# Designing an antibody Fv against a histidine phosphatase family protein

The target is a histidine phosphatase family protein from Micromonosporaceae.

Target sequence: MARTLLYLVRHGEQDPALGHSTDGGLSERGRRQADRLGRRLADDVLDHAPQPDEDAVGLRAAVDHFGADSAEDRYELVVTHNFVIGWFVRHVLDAPTWRWMSLNQENCGLTIVRWDTNRPPALVCFNDIGHL

Starting Fv, numbered sequentially along each chain: VH: QVQLVQSGAEVKKPGSSVKVSCKASGGSIYDMLISWVRQAPGQGLEWMGGIVSLLREENYAQKFQGRVTITADESSAYMELSSLRSEDTAVYYCATIDLDEGYGGFFYWGQGTLVTVSS VL: DIQMTQSPSTLSASVGDRVTITCRASQNVYDYLAWYQQKPGKAPNLLIYKADNLNTGVPSRFSGSGSGTEFTLTISSLQPDDLATYYCQQLKPPPTFGQGTKVEVK

Structure prediction before any mutation:
Amino acid sequence: MARTLLYLVRHGEQDPALGHSTDGGLSERGRRQADRLGRRLADDVLDHAPQPDEDAVGLRAAVDHFGADSAEDRYELVVTHNFVIGWFVRHVLDAPTWRWMSLNQENCGLTIVRWDTNRPPALVCFNDIGHL
Amino acid sequence: QVQLVQSGAEVKKPGSSVKVSCKASGGSIYDMLISWVRQAPGQGLEWMGGIVSLLREENYAQKFQGRVTITADESSAYMELSSLRSEDTAVYYCATIDLDEGYGGFFYWGQGTLVTVSS
Amino acid sequence: DIQMTQSPSTLSASVGDRVTITCRASQNVYDYLAWYQQKPGKAPNLLIYKADNLNTGVPSRFSGSGSGTEFTLTISSLQPDDLATYYCQQLKPPPTFGQGTKVEVK
Repeated sequence: MARTLLYLVRHGEQDPALGHSTDGGLSERGRRQADRLGRRLADDVLDHAPQPDEDAVGLRAAVDHFGADSAEDRYELVVTHNFVIGWFVRHVLDAPTWRWMSLNQENCGLTIVRWDTNRPPALVCFNDIGHL
Repeated sequence: QVQLVQSGAEVKKPGSSVKVSCKASGGSIYDMLISWVRQAPGQGLEWMGGIVSLLREENYAQKFQGRVTITADESSAYMELSSLRSEDTAVYYCATIDLDEGYGGFFYWGQGTLVTVSS
Repeated sequence: DIQMTQSPSTLSASVGDRVTITCRASQNVYDYLAWYQQKPGKAPNLLIYKADNLNTGVPSRFSGSGSGTEFTLTISSLQPDDLATYYCQQLKPPPTFGQGTKVEVK
């Protein structure tokens, strides 16, 4: 039985004064959050720190593989926004549409969804900030 | 900063269809909730429907069910309204939530697209 | 669908006046309510989100209050720039707007 793990993270705190920069416009606190998240993810089987500005194309690819059977374990990491994660978790749990508005997470909070072959998706954790 | 830029004004005959586009910059359409809102001359705002492209989830106001189709690609969202009538003359807006704070309103709006339906 | 009823439909006031616009929902919408300002020929502009949070760049004379089914937008001291139409919107699906309040400056 193969499984897929999707790691969903909210980007680090942004500095409105910086605008678009090479670090995605993160505040100093946002950079520390991203660094702490990277260290946490290294312990969880990922080979590198997450990129703070990964685009939605990566999340779309992960969603397209949603529930698909696989011969081997798969790990996907997506860095995105608060309400993208909330809407996805609402979808995974098949909750009424308006309940996405109740699903909030902190900057660099970690959410994990799991698929096992022939089982419904499971929410493993939501907004885990223990690494911060 | 998200910016939404809509296609230009259209003049249409009754019975035809119109397709209005909404292009996003400063973010990907795939991680947006795009809503469509229209406003007839001198009238209020009316929500028509919306799409979460990432999840391929659309929803429509009951009034427009069967006549409106909302779609998206990598760069743009689209609203198509069929079987046009003169009362469909309106300015059509696309709008979206703020992706980090947005459960309380539509923070970003396109400039609007005037669609005029006349014979 | 949740019906949103604004009052008054039209309001005329002098510069410096305190202006109050109310919005009533046919069902409980918790705090999922927004207020917009719209000037002629322009897209709506978000003033208040989540019932009482002021959007960035909106003057502090604007405030929102209420929860559940009764909501109020207040302009503490009306300015000439506040000549506009104001809309409330509830955000439970399907989102719906009030019919609008046109504010005129005497």

None of these antibodies was made or assayed, so every structure and binding effect described here is a prediction.

## CDR-H2 and CDR-L1

Heavy-chain S53F ranks about level with the starting design, which remains the baseline. In CDR-H2, the serine makes a backbone hydrogen bond with target R60, whereas phenylalanine finds no lasting contact. That bond appears dispensable.

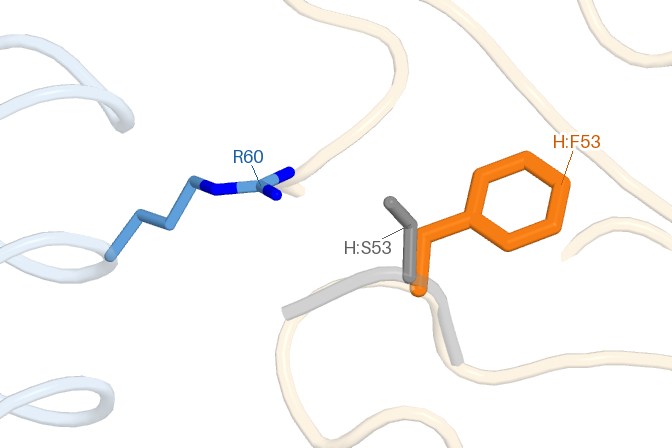
Heavy-chain S53F near target R60, with the old side chain gray, the new one orange and target residues blue. Throughout, dashed lines are the polar contacts of just the one model drawn; the text counts only contacts that most of the models share.

Light-chain Y32L also leaves the ranking essentially unchanged and is not kept. The CDR-L1 tyrosine rests against target W98 and M101, while leucine reaches only M101. Light-chain Y30 loses W98 too, though new heavy-chain packing may compensate.

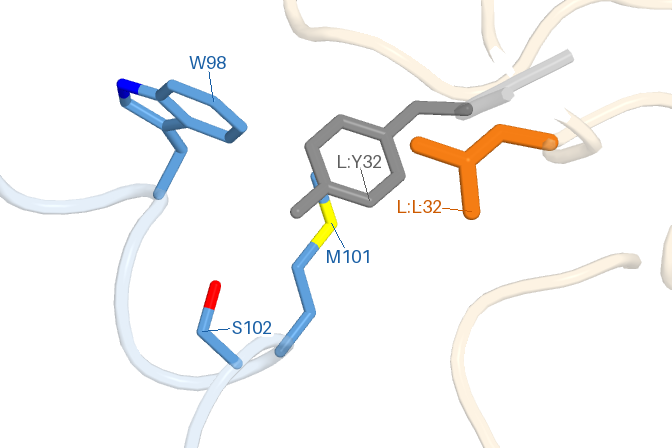
Light-chain Y32L with target W98, M101 and S102.

## CDR-H3 and CDR-H1

Heavy-chain D100I ranks lower and is dropped. The CDR-H3 aspartate forms a salt bridge with target R10 and hydrogen bonds with H11, H81 and N82. Isoleucine, with neither charge nor polar side-chain atoms, loses all of these and lies against target H20 instead. The likely cost is leaving this polar cluster without a partner.

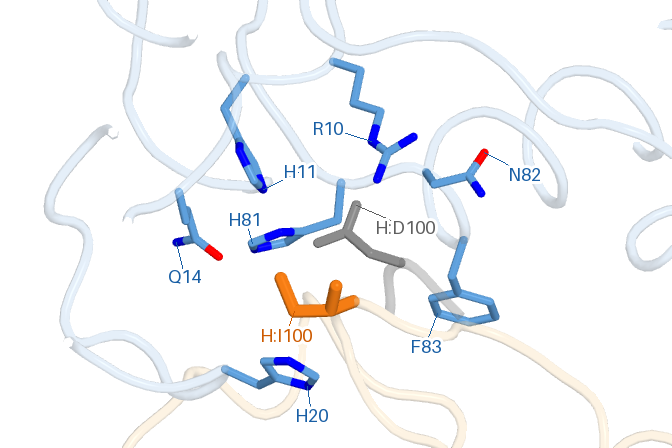
Heavy-chain D100I with target R10, H11, H20, H81 and N82.

With heavy-chain S28V, the ranking holds steady and the baseline stays. This CDR-H1 serine only grazes target A56, and valine makes no consistent contact, so there is little to gain or lose.

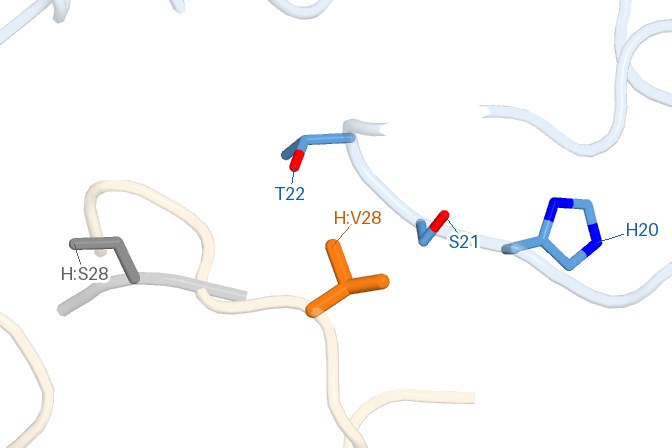
Heavy-chain S28V near target H20, S21 and T22, with the old binder overlaid on the new pose.

Heavy-chain S28T+D100G+Y103T ranks far lower and is discarded. T28 has no stable contact. G100 merely brushes target N82, giving up the aspartate's polar network, and T103 loses the tyrosine's packing against target F83, W100 and M101. The two CDR-H3 substitutions are the likely causes, but their shares cannot be separated.

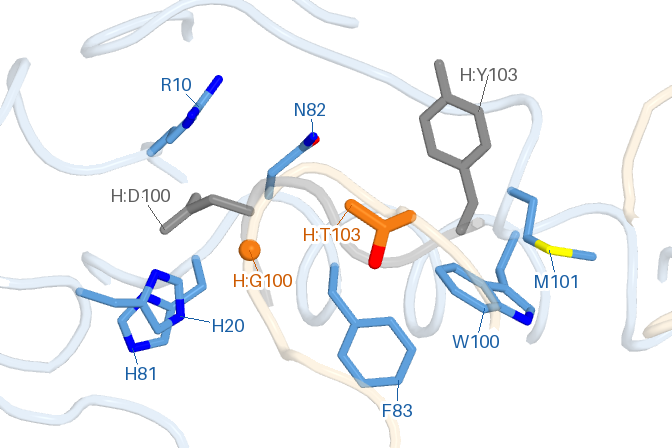
Heavy-chain D100G+Y103T with target R10, H81, N82, F83, W100 and M101.

Heavy-chain L99Q ranks higher and becomes the baseline. Like leucine, glutamine sits against target H81 and makes backbone-to-backbone hydrogen bonds with N82 and F83. Heavy-chain V52 gains contact with target F83, but the contacts do not clearly explain the improvement.

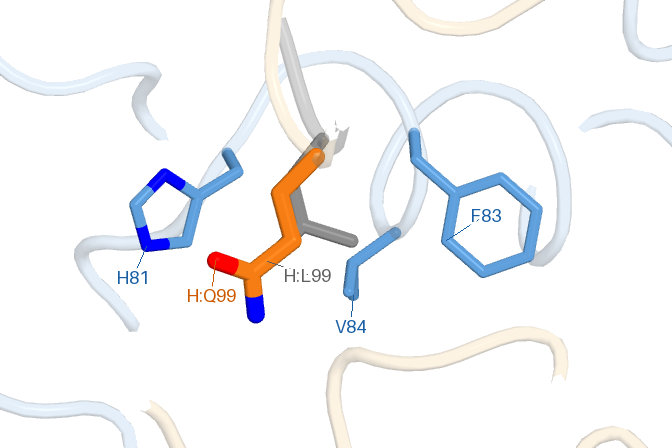
Heavy-chain L99Q with target H81, F83 and V84.

## CDR-H2 and CDR-H3 against the target helices

Heavy-chain L54F ranks higher and is carried forward. In the baseline, the leucine touches target L59 and R60. Phenylalanine leaves R60 and reaches L59, V63, V84, W87 and F88, although heavy-chain L55 loses W87. The larger ring probably fills this hydrophobic pocket between helices more completely, burying more nonpolar surface.

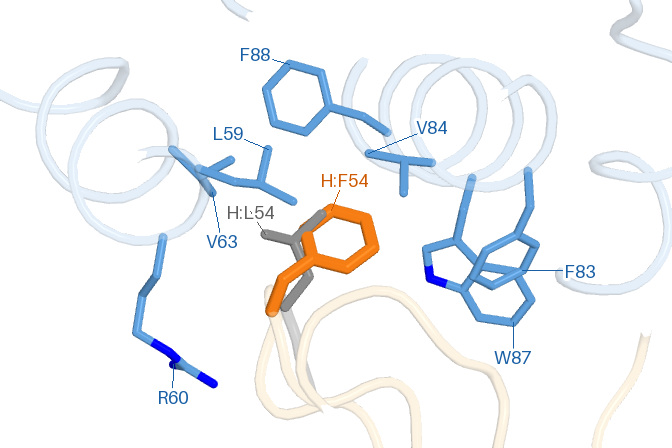
Heavy-chain L54F with target L59, R60, V63, V84, W87 and F88.

Heavy-chain S53P+Q99L+G102N ranks higher, and all three substitutions enter the baseline. Proline gives up the serine's faint contact with target R60. The restored L99 packs against target H81 and F83, with backbone bonds to N82 and F83. Where glycine had no regular partner, N102 hydrogen-bonds to the target M101 backbone and contacts M101 and N104.

Those new contacts are a plausible source of the gain, but no variant isolates them. The set improves even though heavy-chain I97 and Y103 lose target W100 and the earlier L99Q is reversed.

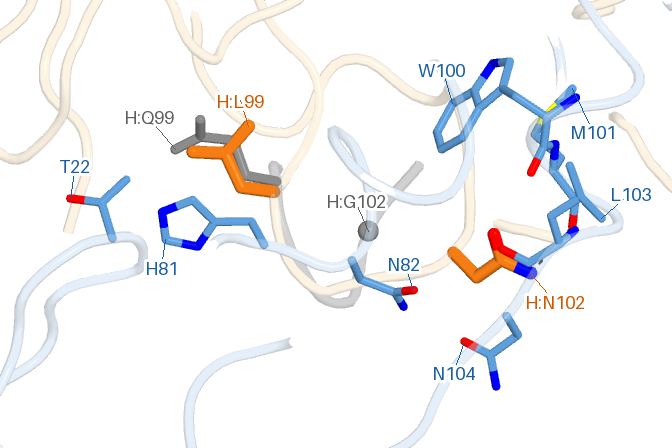
Heavy-chain Q99L+G102N with target H81, N82, M101 and N104.

## CDR-H3 and its neighbours

Heavy-chain D100Y ranks far lower and is not adopted. The baseline aspartate engages target R10, H11 and N82. With tyrosine, the complex cannot be modelled reliably, so its contacts are unknown. As with isoleucine and glycine, losing the carboxylate probably matters, and the ring's bulk may add to the cost.

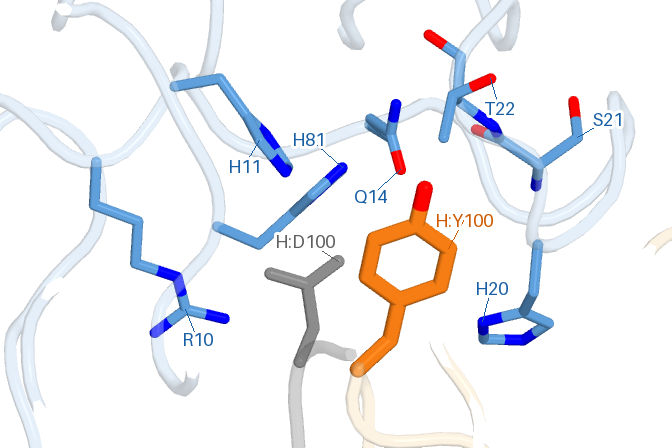
Heavy-chain D100Y with target R10, H11, Q14 and H81.

Heavy-chain M32L ranks lower, so methionine stays. Both side chains make only glancing contact with target F83 from CDR-H1. Heavy-chain D100 loses its packing against target R10, which might reflect an indirect shift, but the contacts at position 32 do not explain the drop.

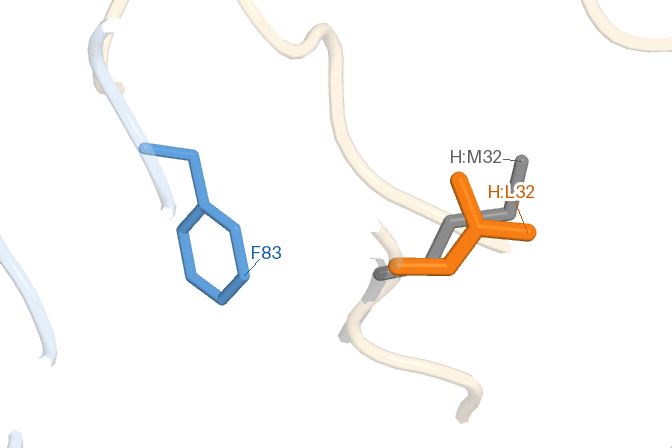
Heavy-chain M32L beside target F83.

Heavy-chain L99D+D100N + light-chain Y32F ranks lower and is set aside. D99 hydrogen-bonds to target H81 and the backbone of N82 and F83, but lacks the leucine's packing on F83. N100 makes only a backbone hydrogen bond with target R10, losing the salt bridge and the bonds to H11 and N82. Light-chain F32 loses the tyrosine's hydrogen bond to target S102. Moving the negative charge one position along the loop does not seem to replace D100, though the substitutions are confounded.

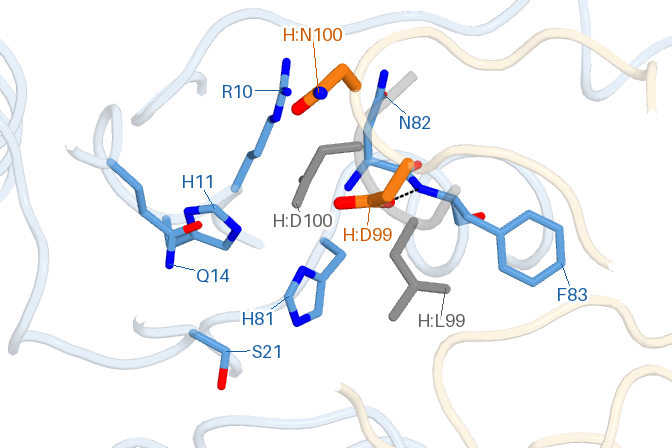
Heavy-chain L99D+D100N with target R10, H11, H81, N82 and F83.

## CDR-L1, CDR-H1 and CDR-H2

Alone, light-chain Y32F ranks about the same as the baseline and is not retained. The ring still covers target W98 and M101, while removing the hydroxyl removes the bond to S102. That bond seems to add little, which points to the heavy-chain pair as the source of the previous variant's drop.

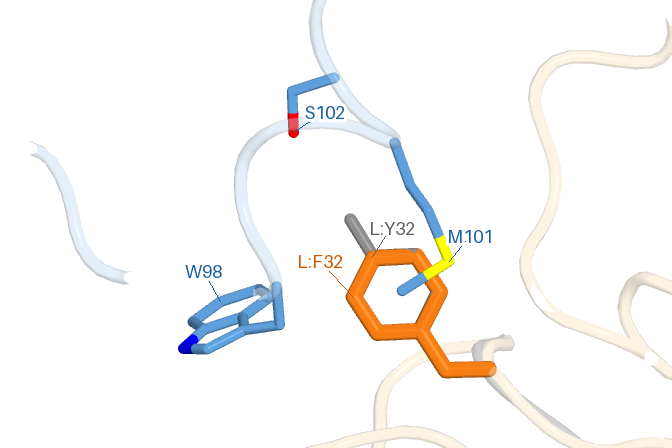
Light-chain Y32F with target W98, M101 and S102.

Light-chain Y30W makes no appreciable difference to the ranking, and tyrosine stays. Either ring lies against target W98, so the larger one finds no additional partner. Light-chain Y32 also loses its bond to target S102, again without evident cost.

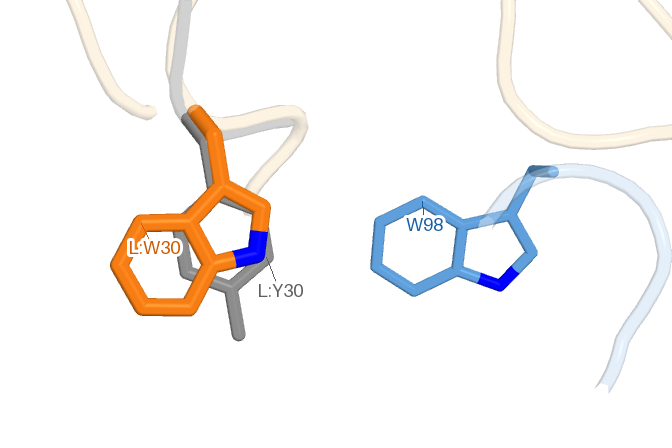
Light-chain Y30W against target W98.

Heavy-chain Y30F ranks alongside the baseline without replacing it. The CDR-H1 tyrosine packs against target R60, and phenylalanine keeps that contact while adding L59. The hydroxyl appears unnecessary, and an extra contact need not raise the ranking.

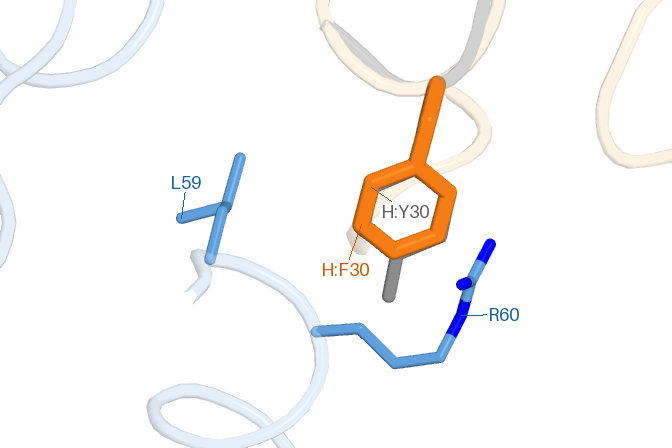
Heavy-chain Y30F with target L59 and R60.

Heavy-chain F54V ranks lower, so phenylalanine remains. Valine touches only target L59 and R60, giving up V63, V84, W87 and F88. Together with the leucine comparison, this suggests that hydrophobicity alone is not enough: the side chain must also be large enough to span the pocket.

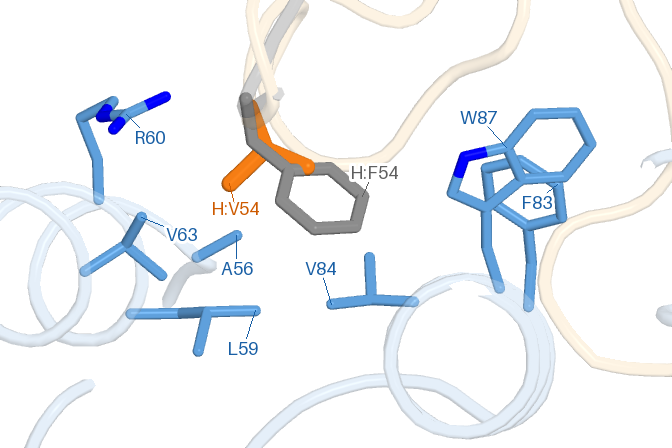
Heavy-chain F54V with target L59, R60, V63, V84 and W87.

Light-chain Y32W ranks about even and is not taken up. Tryptophan keeps the tyrosine's contacts with target W98 and M101 but lacks the S102 bond, and light-chain K92 loses W98. Leucine, phenylalanine and tryptophan have each matched tyrosine here, suggesting that a sizeable hydrophobic group against target M101 suffices.

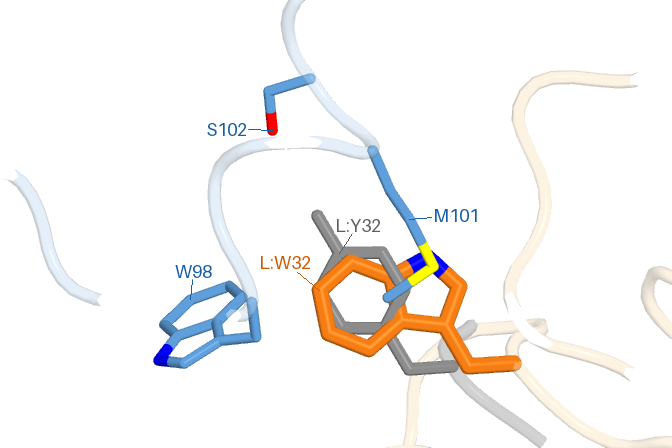
Light-chain Y32W with target W98, M101 and S102.

## The whole interface

The best design carries heavy-chain S53P+L54F+G102N, with position 99 back at leucine and the light chain unchanged. It ranks far higher than the start, and its interface is predicted with confidence.

Final sequence: VH: QVQLVQSGAEVKKPGSSVKVSCKASGGSIYDMLISWVRQAPGQGLEWMGGIVPFLREENYAQKFQGRVTITADESSAYMELSSLRSEDTAVYYCATIDLDENYGGFFYWGQGTLVTVSS VL: DIQMTQSPSTLSASVGDRVTITCRASQNVYDYLAWYQQKPGKAPNLLIYKADNLNTGVPSRFSGSGSGTEFTLTISSLQPDDLATYYCQQLKPPPTFGQGTKVEVK

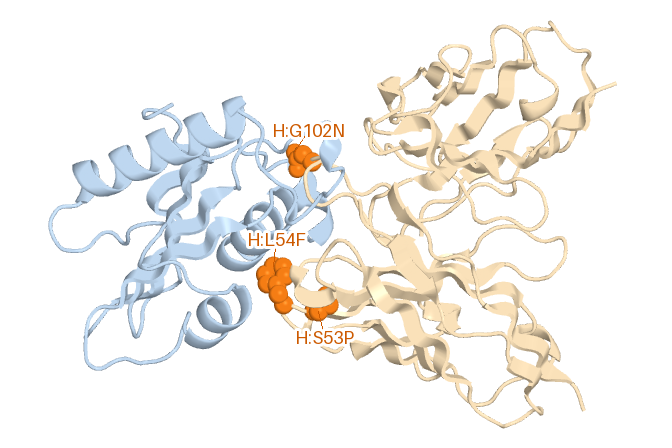
The final complex, with the target pale blue, the binder pale orange and side chains that differ from the start as orange spheres.

The predictions favor two anchors. One is aspartate at heavy-chain 100, pairing with target R10 and hydrogen-bonding to H11 and N82. The other is a large aromatic at heavy-chain 54, filling the pocket of target L59, V63, V84, W87 and F88.

Around these, the models support leucine or glutamine at heavy-chain 99, whose backbone pairs with target N82 and F83. Heavy-chain N102 and Y103 against target M101 are worth keeping, though neither was changed alone. Heavy-chain E57 bonds to target W87, R90 and H91 but was never varied.

The light chain covers target W98 and M101 and is more forgiving, accepting either aromatic tried at 30 and several large hydrophobic side chains at 32. Heavy-chain 28, 30 and 53 also tolerate the single substitutions tried.

The predictions argue against removing the charge at heavy-chain 100, shrinking heavy-chain 54, or replacing heavy-chain M32 with leucine, despite how little that methionine touches the target.